# Editing a minibinder against UPF0102 protein VHA_000802

The target was VHA_000802, a UPF0102 protein from Vibrionaceae; the sequence used may represent one domain of it. The site was a helical face with nonpolar and aromatic side chains, bordered by loops.

Target sequence: MFLLNRKQTGDHYENQACRFLERQGLTTLDKNARFKGGELDLIMREKSCIVFVEVKYRKQASYGGAAATISRQKQQRMLKAAYLWMAKKGLSATHTEFRFDAVTFEGSVNSVNWIKNIVFEG

Starting binder, 67 residues: MTELERALQEEARRFREFVEAYGRDVSLGSPRTERDADEAFENLLRAARVAARARPRDRRRRRRRGQ

The predicted pose of the binder on its target:
Amino acid sequence: MFLLNRKQTGDHYENQACRFLERQGLTTLDKNARFKGGELDLIMREKSCIVFVEVKYRKQASYGGAAATISRQKQQRMLKAAYLWMAKKGLSATHTEFRFDAVTFEGSVNSVNWIKNIVFEG
Amino acid sequence: MTELERALQEEARRFREFVEAYGRDVSLGSPRTERDADEAFENLLRAARVAARARPRDRRRRRRRGQ
């Protein structure tokens, strides 16, 4: 087919996740938002809710799968980036409905799993 | 003032302090000092947890940051 490096592979799956979520009725607000100490892969909107999306891909399915846990450190980096993104857009974190989702691919773009509300405490 | 209103006001104050620590150019994520930004973020997270606990449980349809 064609040869992709690591960045091109990540961009490919991010684009596929974006299209998948758009087919589910979500609207794309931003992609690849980067801040010192954190980054966000996709930022979508479902009705009035801002949805920050982490896109994960694994070349091979393994026991436990790509739908497995996002580390506490990664969760904190995502939350930090979400606050900064909302601030950049003039939004108040206390008056903005938001959540974190994951879209995972295991082996191919056809093995997609959408997990809502992935941020966990404790 | 209610407990919830007080918690939300504190969270909003800490949010503004966090943004201030990153200066005007929030889009670059370049805080004026990393220690000040880290401290402000920790303060914001604590305030957000307090606000989350003050919310009525029956009102929540989806989880916000912190419980």

All structures and outcomes here were computed, and none was measured experimentally.

At the start, binder helix 1 laid F15, F18, V19 and Y22 across the target's Y83, L84, A87 and A93. From helix 2, F41, L44 and L45 covered the target's L79, K80 and Y83. Each variant was made from, and compared with, the best design so far, called the baseline.

## 1. G29W

Carrying G29W, the binder was predicted to bind far worse than the baseline. G29, in the loop between the binder's helices, had no stable target contact, and the variant could not be placed reliably. The loop may need glycine's flexibility or small size.

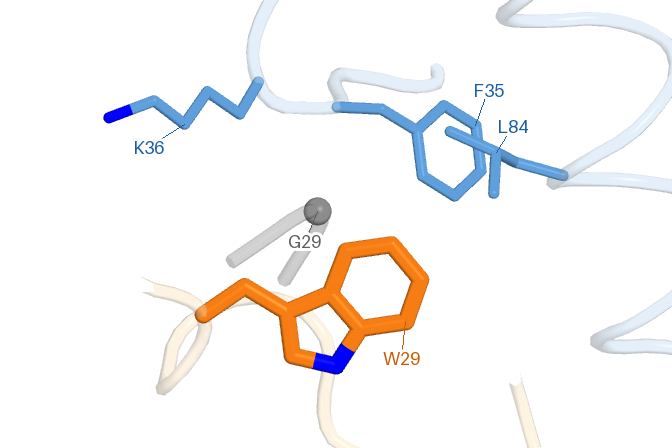
G29W overlaid on the earlier pose, with the old residue in gray, the new one in orange and target F35, K36 and L84 in blue. Here and below, any dashes link polar atoms that lie close in one sampled model; a bond that most other predictions lack is treated as absent in the text.

## 2. F18M and F41Q

Relative to the baseline, F18M with F41Q greatly weakened the modelled association. Binder F18 had rested on target Y83 and L84, and F41 on K80 and Y83. Each helix gave up an aromatic ring at the centre of the site, and no dependable binding mode remained.

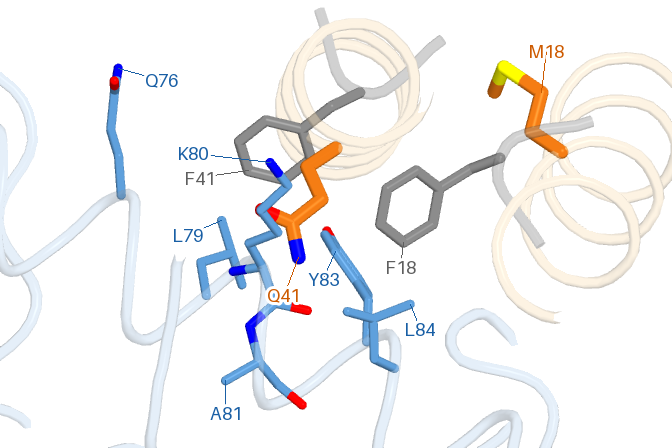
F41Q and F18M overlaid on the earlier pose, near target K80, Y83 and L84.

## 3. F41E

F41E was flagged for a large predicted loss of affinity. The ring that had covered target K80 and Y83 was gone, and the binder's position became uncertain. Glutamate might seem a natural partner for lysine, but what mattered here was probably packing against the lysine's hydrocarbon stem and the neighbouring tyrosine.

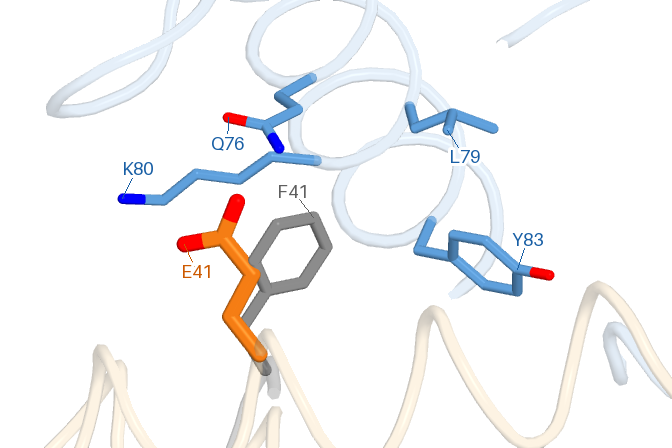
F41E beside target Q76, L79, K80 and Y83.

## 4. V19N, Y22R and G66R

The model suggested that V19N, Y22R and G66R together severely hindered recognition. Binder V19 had touched target A87 and Y22 had touched L84, while G66 in the tail had no regular partner. No convincing complex formed, plausibly because polar side chains replaced two that had fitted a nonpolar patch.

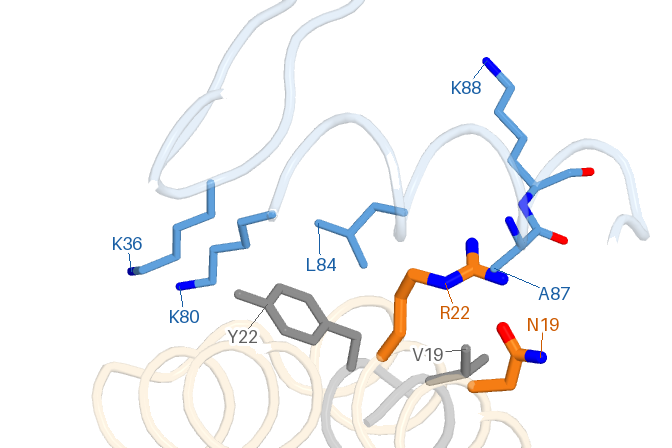
Y22R and V19N overlaid on the earlier pose, near target L84 and A87.

## 5. Y22S

The Y22S variant's predicted engagement with the target faded sharply. Serine keeps a hydroxyl but lacks the ring with which binder Y22 reached target L84. The binder no longer settled into a clear position, suggesting that the ring's reach and surface mattered.

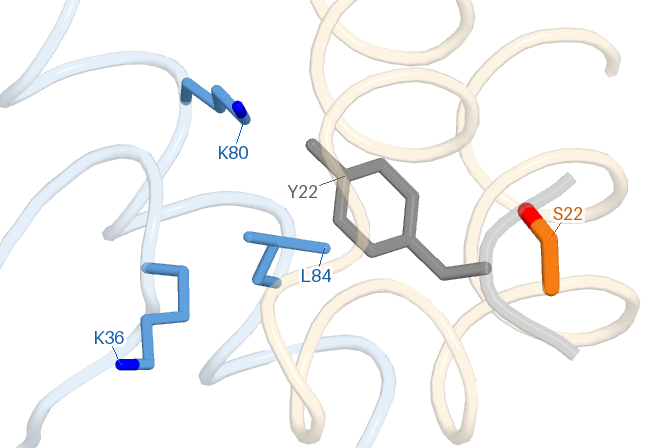
Y22S beside target K36, K80 and L84.

## 6. R64A

In terms of predicted binding, R64A left the binder about on par with the baseline, and it was not kept. This tail arginine had only grazed target F98, and alanine made no lasting contact. That marginal touch appeared dispensable.

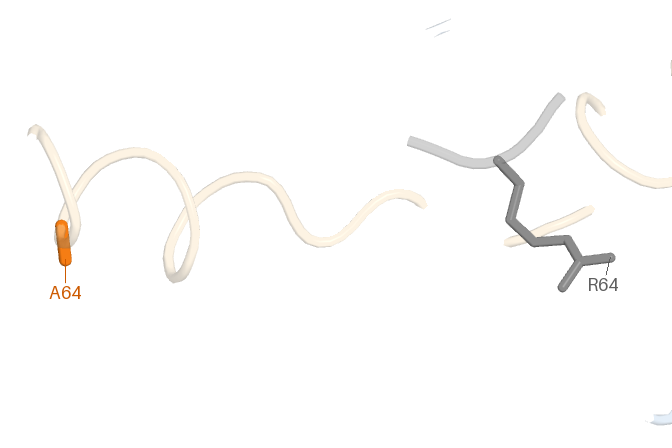
R64A, with the old binder overlaid on the new pose and no target residue near enough to draw.

## 7. F41N, L45V and R64N

Carrying F41N, L45V and R64N, the binder was expected to bind far worse than the baseline. Its F41 had covered target K80 and Y83, L45 had met L79, and R64 had brushed F98. The variant had no reliable placement, and shortening two packing residues on helix 2 seemed a likelier cause than the tail edit.

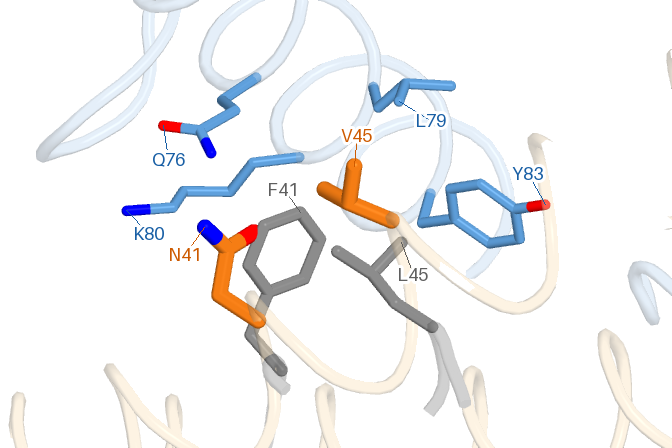
F41N and L45V beside target Q76, L79, K80 and Y83.

## 8. G29Y

Relative to the baseline, G29Y greatly weakened the computed association. As with tryptophan, a ring in this binder loop left the complex poorly defined. Lost contacts cannot explain it, since glycine had no steady ones; crowding or a strained turn would fit both results.

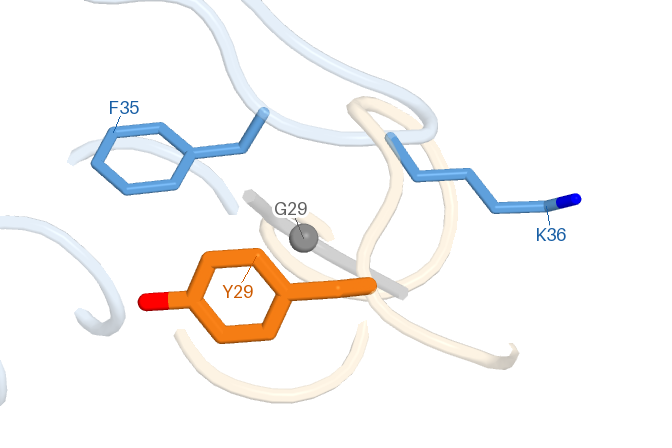
G29Y overlaid on the earlier pose, near target F35 and K36.

## 9. Y22H and S27E

Y22H with S27E was flagged for a predicted loss of affinity. Binder Y22 had leaned on target L84, S27 had no consistent partner, and the variant's contacts could not be assigned with confidence. The smaller ring, the added negative charge or both could have been responsible.

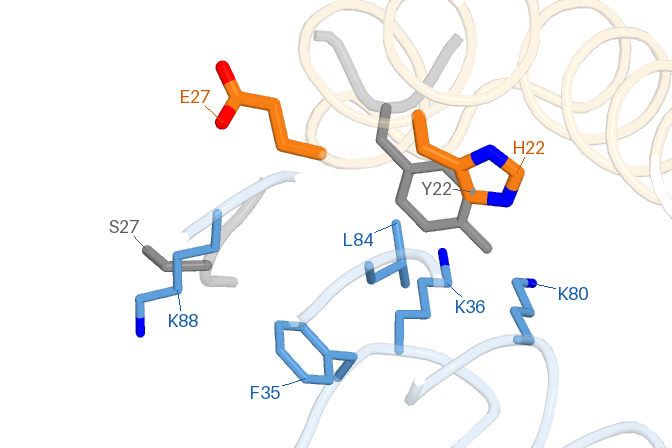
Y22H and S27E, with target F35, K36 and L84.

## 10. F41Q

The model suggested that F41Q alone severely hindered recognition. Replacing the ring over target K80 and Y83 was enough to unsettle the complex, without F18M. Because neutral glutamine fared poorly just as glutamate had, lost nonpolar packing was a better explanation than charge.

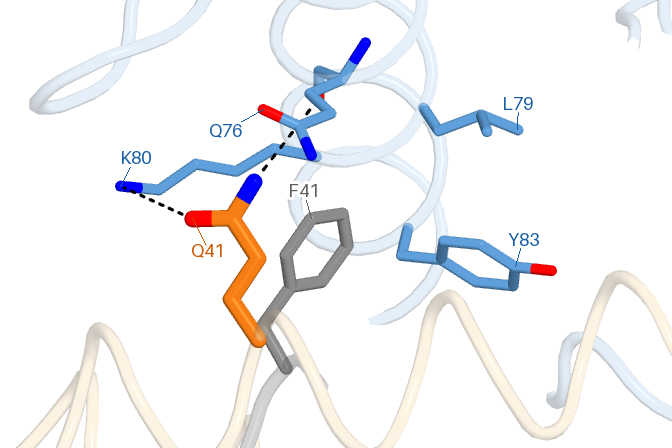
F41Q beside target Q76, L79, K80 and Y83.

## 11. L44I and R64K

With L44I and R64K, predicted engagement fell steeply. Binder L44 had sat against target Y83, whereas R64 only skimmed F98, and the variant found no clear pose. Isoleucine branches closer to the backbone than leucine and may have fitted Y83 poorly, although that edit was not tested alone.

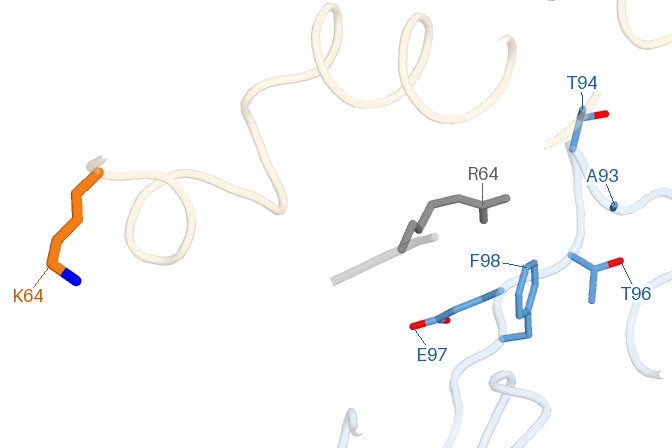
R64K overlaid on the earlier pose, near target T96, E97 and F98.

## 12. R62V

For modelled binding, R62V put the binder roughly level with the baseline, and it was not kept. Binder R62 had lain against target R99, bringing two positive charges together; valine had no persistent contact. Lost packing may have offset relieved repulsion, or neither mattered much.

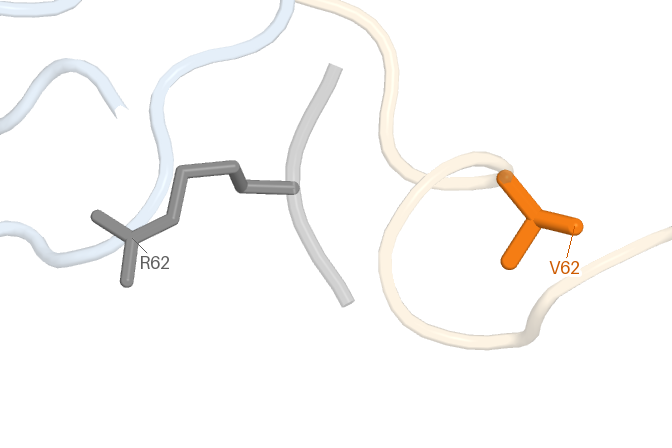
R62V, with the old binder overlaid on the new pose and no target residue near enough to draw.

## 13. L8V, A12L and L44P

Carrying L8V, A12L and L44P, the binder was predicted to bind far worse than the baseline. Its L8 and A12 had scarcely reached target T94, while L44 pressed on Y83. No trustworthy pose emerged. Proline was the main suspect, since it lacks the backbone hydrogen needed within a helix.

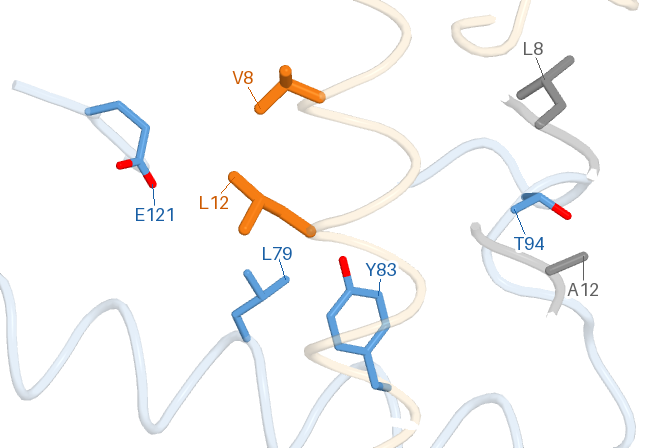
A12L and L8V overlaid on the earlier pose, with target Y83 and T94.

## 14. F18M, L45I and R64M

Relative to the baseline, F18M, L45I and R64M greatly weakened the predicted association. They altered the binder's ring against target Y83 and L84, its leucine against L79, and its faint touch on F98. The complex became ill-defined although both helix positions stayed nonpolar, hinting that shape mattered too. The starting design remained the baseline.

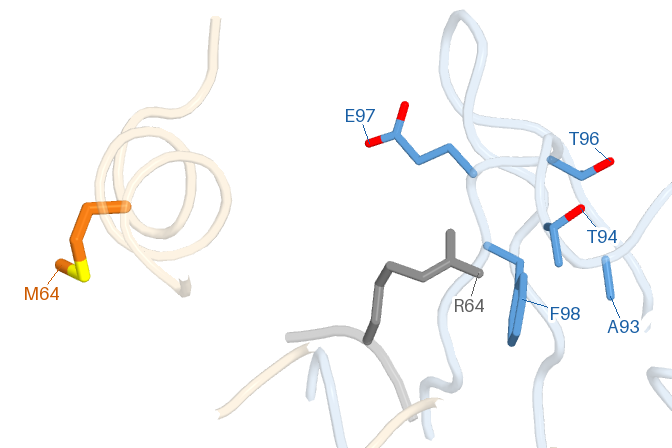
R64M overlaid on the earlier pose, near target T96, E97 and F98.

## 15. A48R

The A48R variant's predicted engagement intensified greatly, and it became the baseline. On binder helix 2, alanine had hardly reached target Y83; arginine stretched across L79 and hydrogen-bonded to Y83. Its long stem and polar tip apparently suited this mixed surface.

The binder also shifted. Its D25 came against target K36, while its F18 left Y83 and its E34 lost a salt bridge to K36.

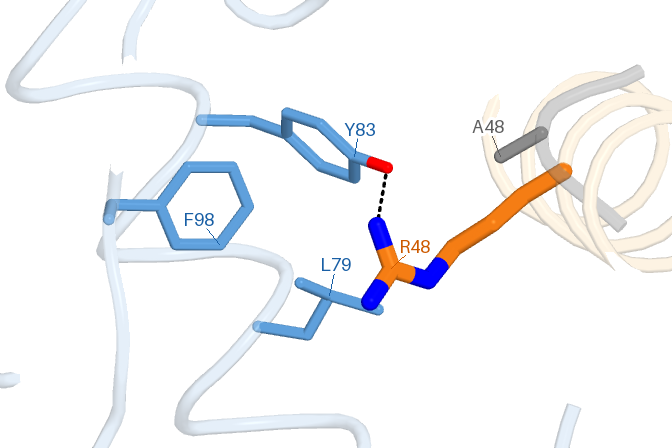
A48R beside target L79, Y83 and F98.

## 16. D25Y, E39R and R53A

D25Y, E39R and R53A together were flagged for a predicted affinity gain, and all were carried forward. Binder D25 had both packed against target K36 and formed a salt bridge with it. Tyrosine kept only the packing, perhaps offering the lysine's stem a broader surface. Positions 39 and 53 had no stable target contact before or after, but could have acted indirectly.

Elsewhere, binder L8 met target T94, F41 reached L79, and D38 formed a salt bridge with K80. Binder R48 lost its hydrogen bond to Y83, so that bond seemed inessential.

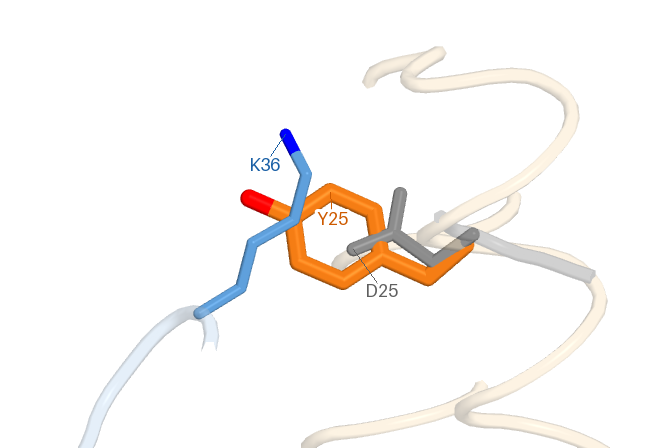
D25Y beside target K36.

## 17. E11L and Y22H

The model suggested that E11L with Y22H enhanced recognition, and both joined the baseline. At binder position 11, leucine gave up glutamate's hydrogen bond to target Y83 but stayed against T94, possibly sparing the cost of burying a charge. H22 retained tyrosine's contact with target L84 and its hydrogen bond to the K36 backbone, though not its packing on K36. Binder F41 also gained target Q76.

Y22H had appeared in a losing pair in variant 9, on a different baseline, so its own contribution remained unresolved.

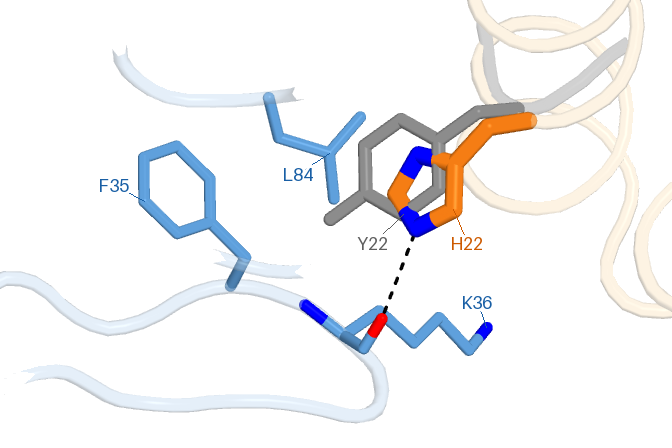
Y22H beside target F35, K36 and L84.

## 18. Y25D, V26E and R48A

In terms of predicted binding, Y25D, V26E and R48A made the binder inferior to the baseline, and they were dropped. Binder Y25 and V26 had both rested on target K36, yet neither acidic replacement held a contact, despite the opposite charge. Alanine at 48 merely brushed target Y83, where arginine had covered both L79 and Y83.

Binder H22 also lost its hydrogen bond to the K36 backbone. New packing of L11 on target A93 and of F18 on Y83 apparently did not compensate.

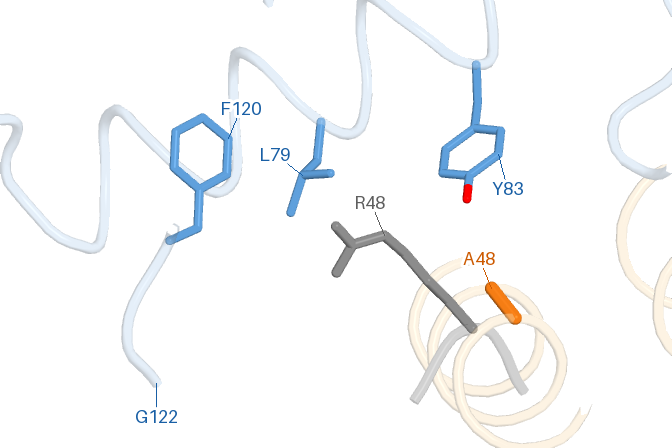
R48A with target L79, Y83, F120 and G122.

## 19. F15I and V19L

Carrying F15I and V19L, the binder was predicted to bind much like the baseline, which was retained. Binder F15 had spanned target Y83, A87 and A93, whereas isoleucine reached only Y83. The longer leucine at 19 kept A87 and added L84, perhaps making up the difference. Binder L8 and L45 also lost their respective contacts with target T94 and L79.

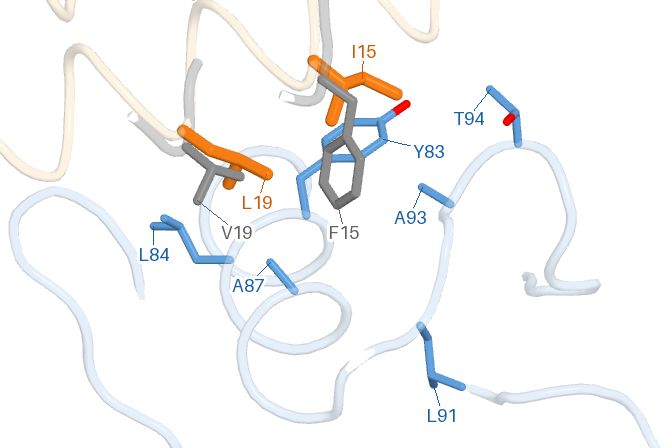
F15I and V19L beside target Y83, L84, A87 and A93.

## The final design and what the target favors

The best design came from variant 17 and carried E11L, Y22H, D25Y, E39R, A48R and R53A. It was predicted to bind far better than the start, with a confidently modelled interface.

Final binder: MTELERALQELARRFREFVEAHGRYVSLGSPRTERDADRAFENLLRARRVAAAARPRDRRRRRRRGQ

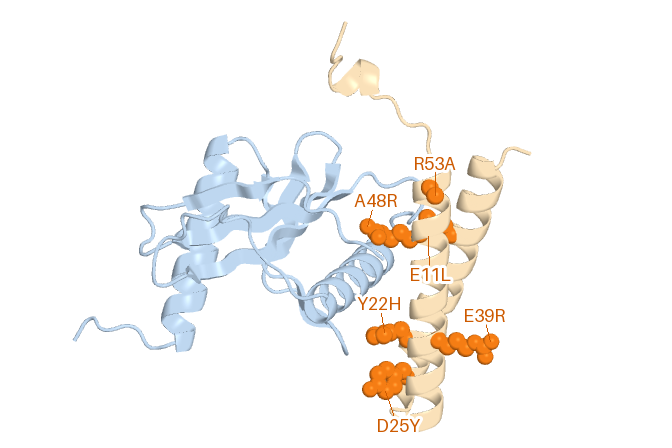
The final complex, with the target in pale blue, the binder in pale orange and side chains that differ from the start as orange spheres.

The predictions favored close nonpolar packing over target L79, K80, Y83, L84 and A87. On binder helix 2, the clearest preferences were phenylalanine at 41 and arginine rather than alanine at 48. Leucines at 44 and 45 completed that face, though they were only edited in combination, and R49 hydrogen-bonded to the backbone of target G122.

On helix 1, the favored arrangement put F15, F18 and V19 over the central patch, with I15 and L19 tolerated as a pair, and L8 and L11 against target T94. A ring at 22, tyrosine or histidine, reached target L84. Near target K36, designs with Y25 and V26 fared better than those with acidic residues, although other edits accompanied each comparison.

The predictions argued against glutamate or glutamine at binder position 41, serine at 22, bulky rings in place of G29 and, less directly, proline within helix 2. Even conservative swaps on the packing face warranted caution, while single edits at tail positions 62 and 64 made little difference.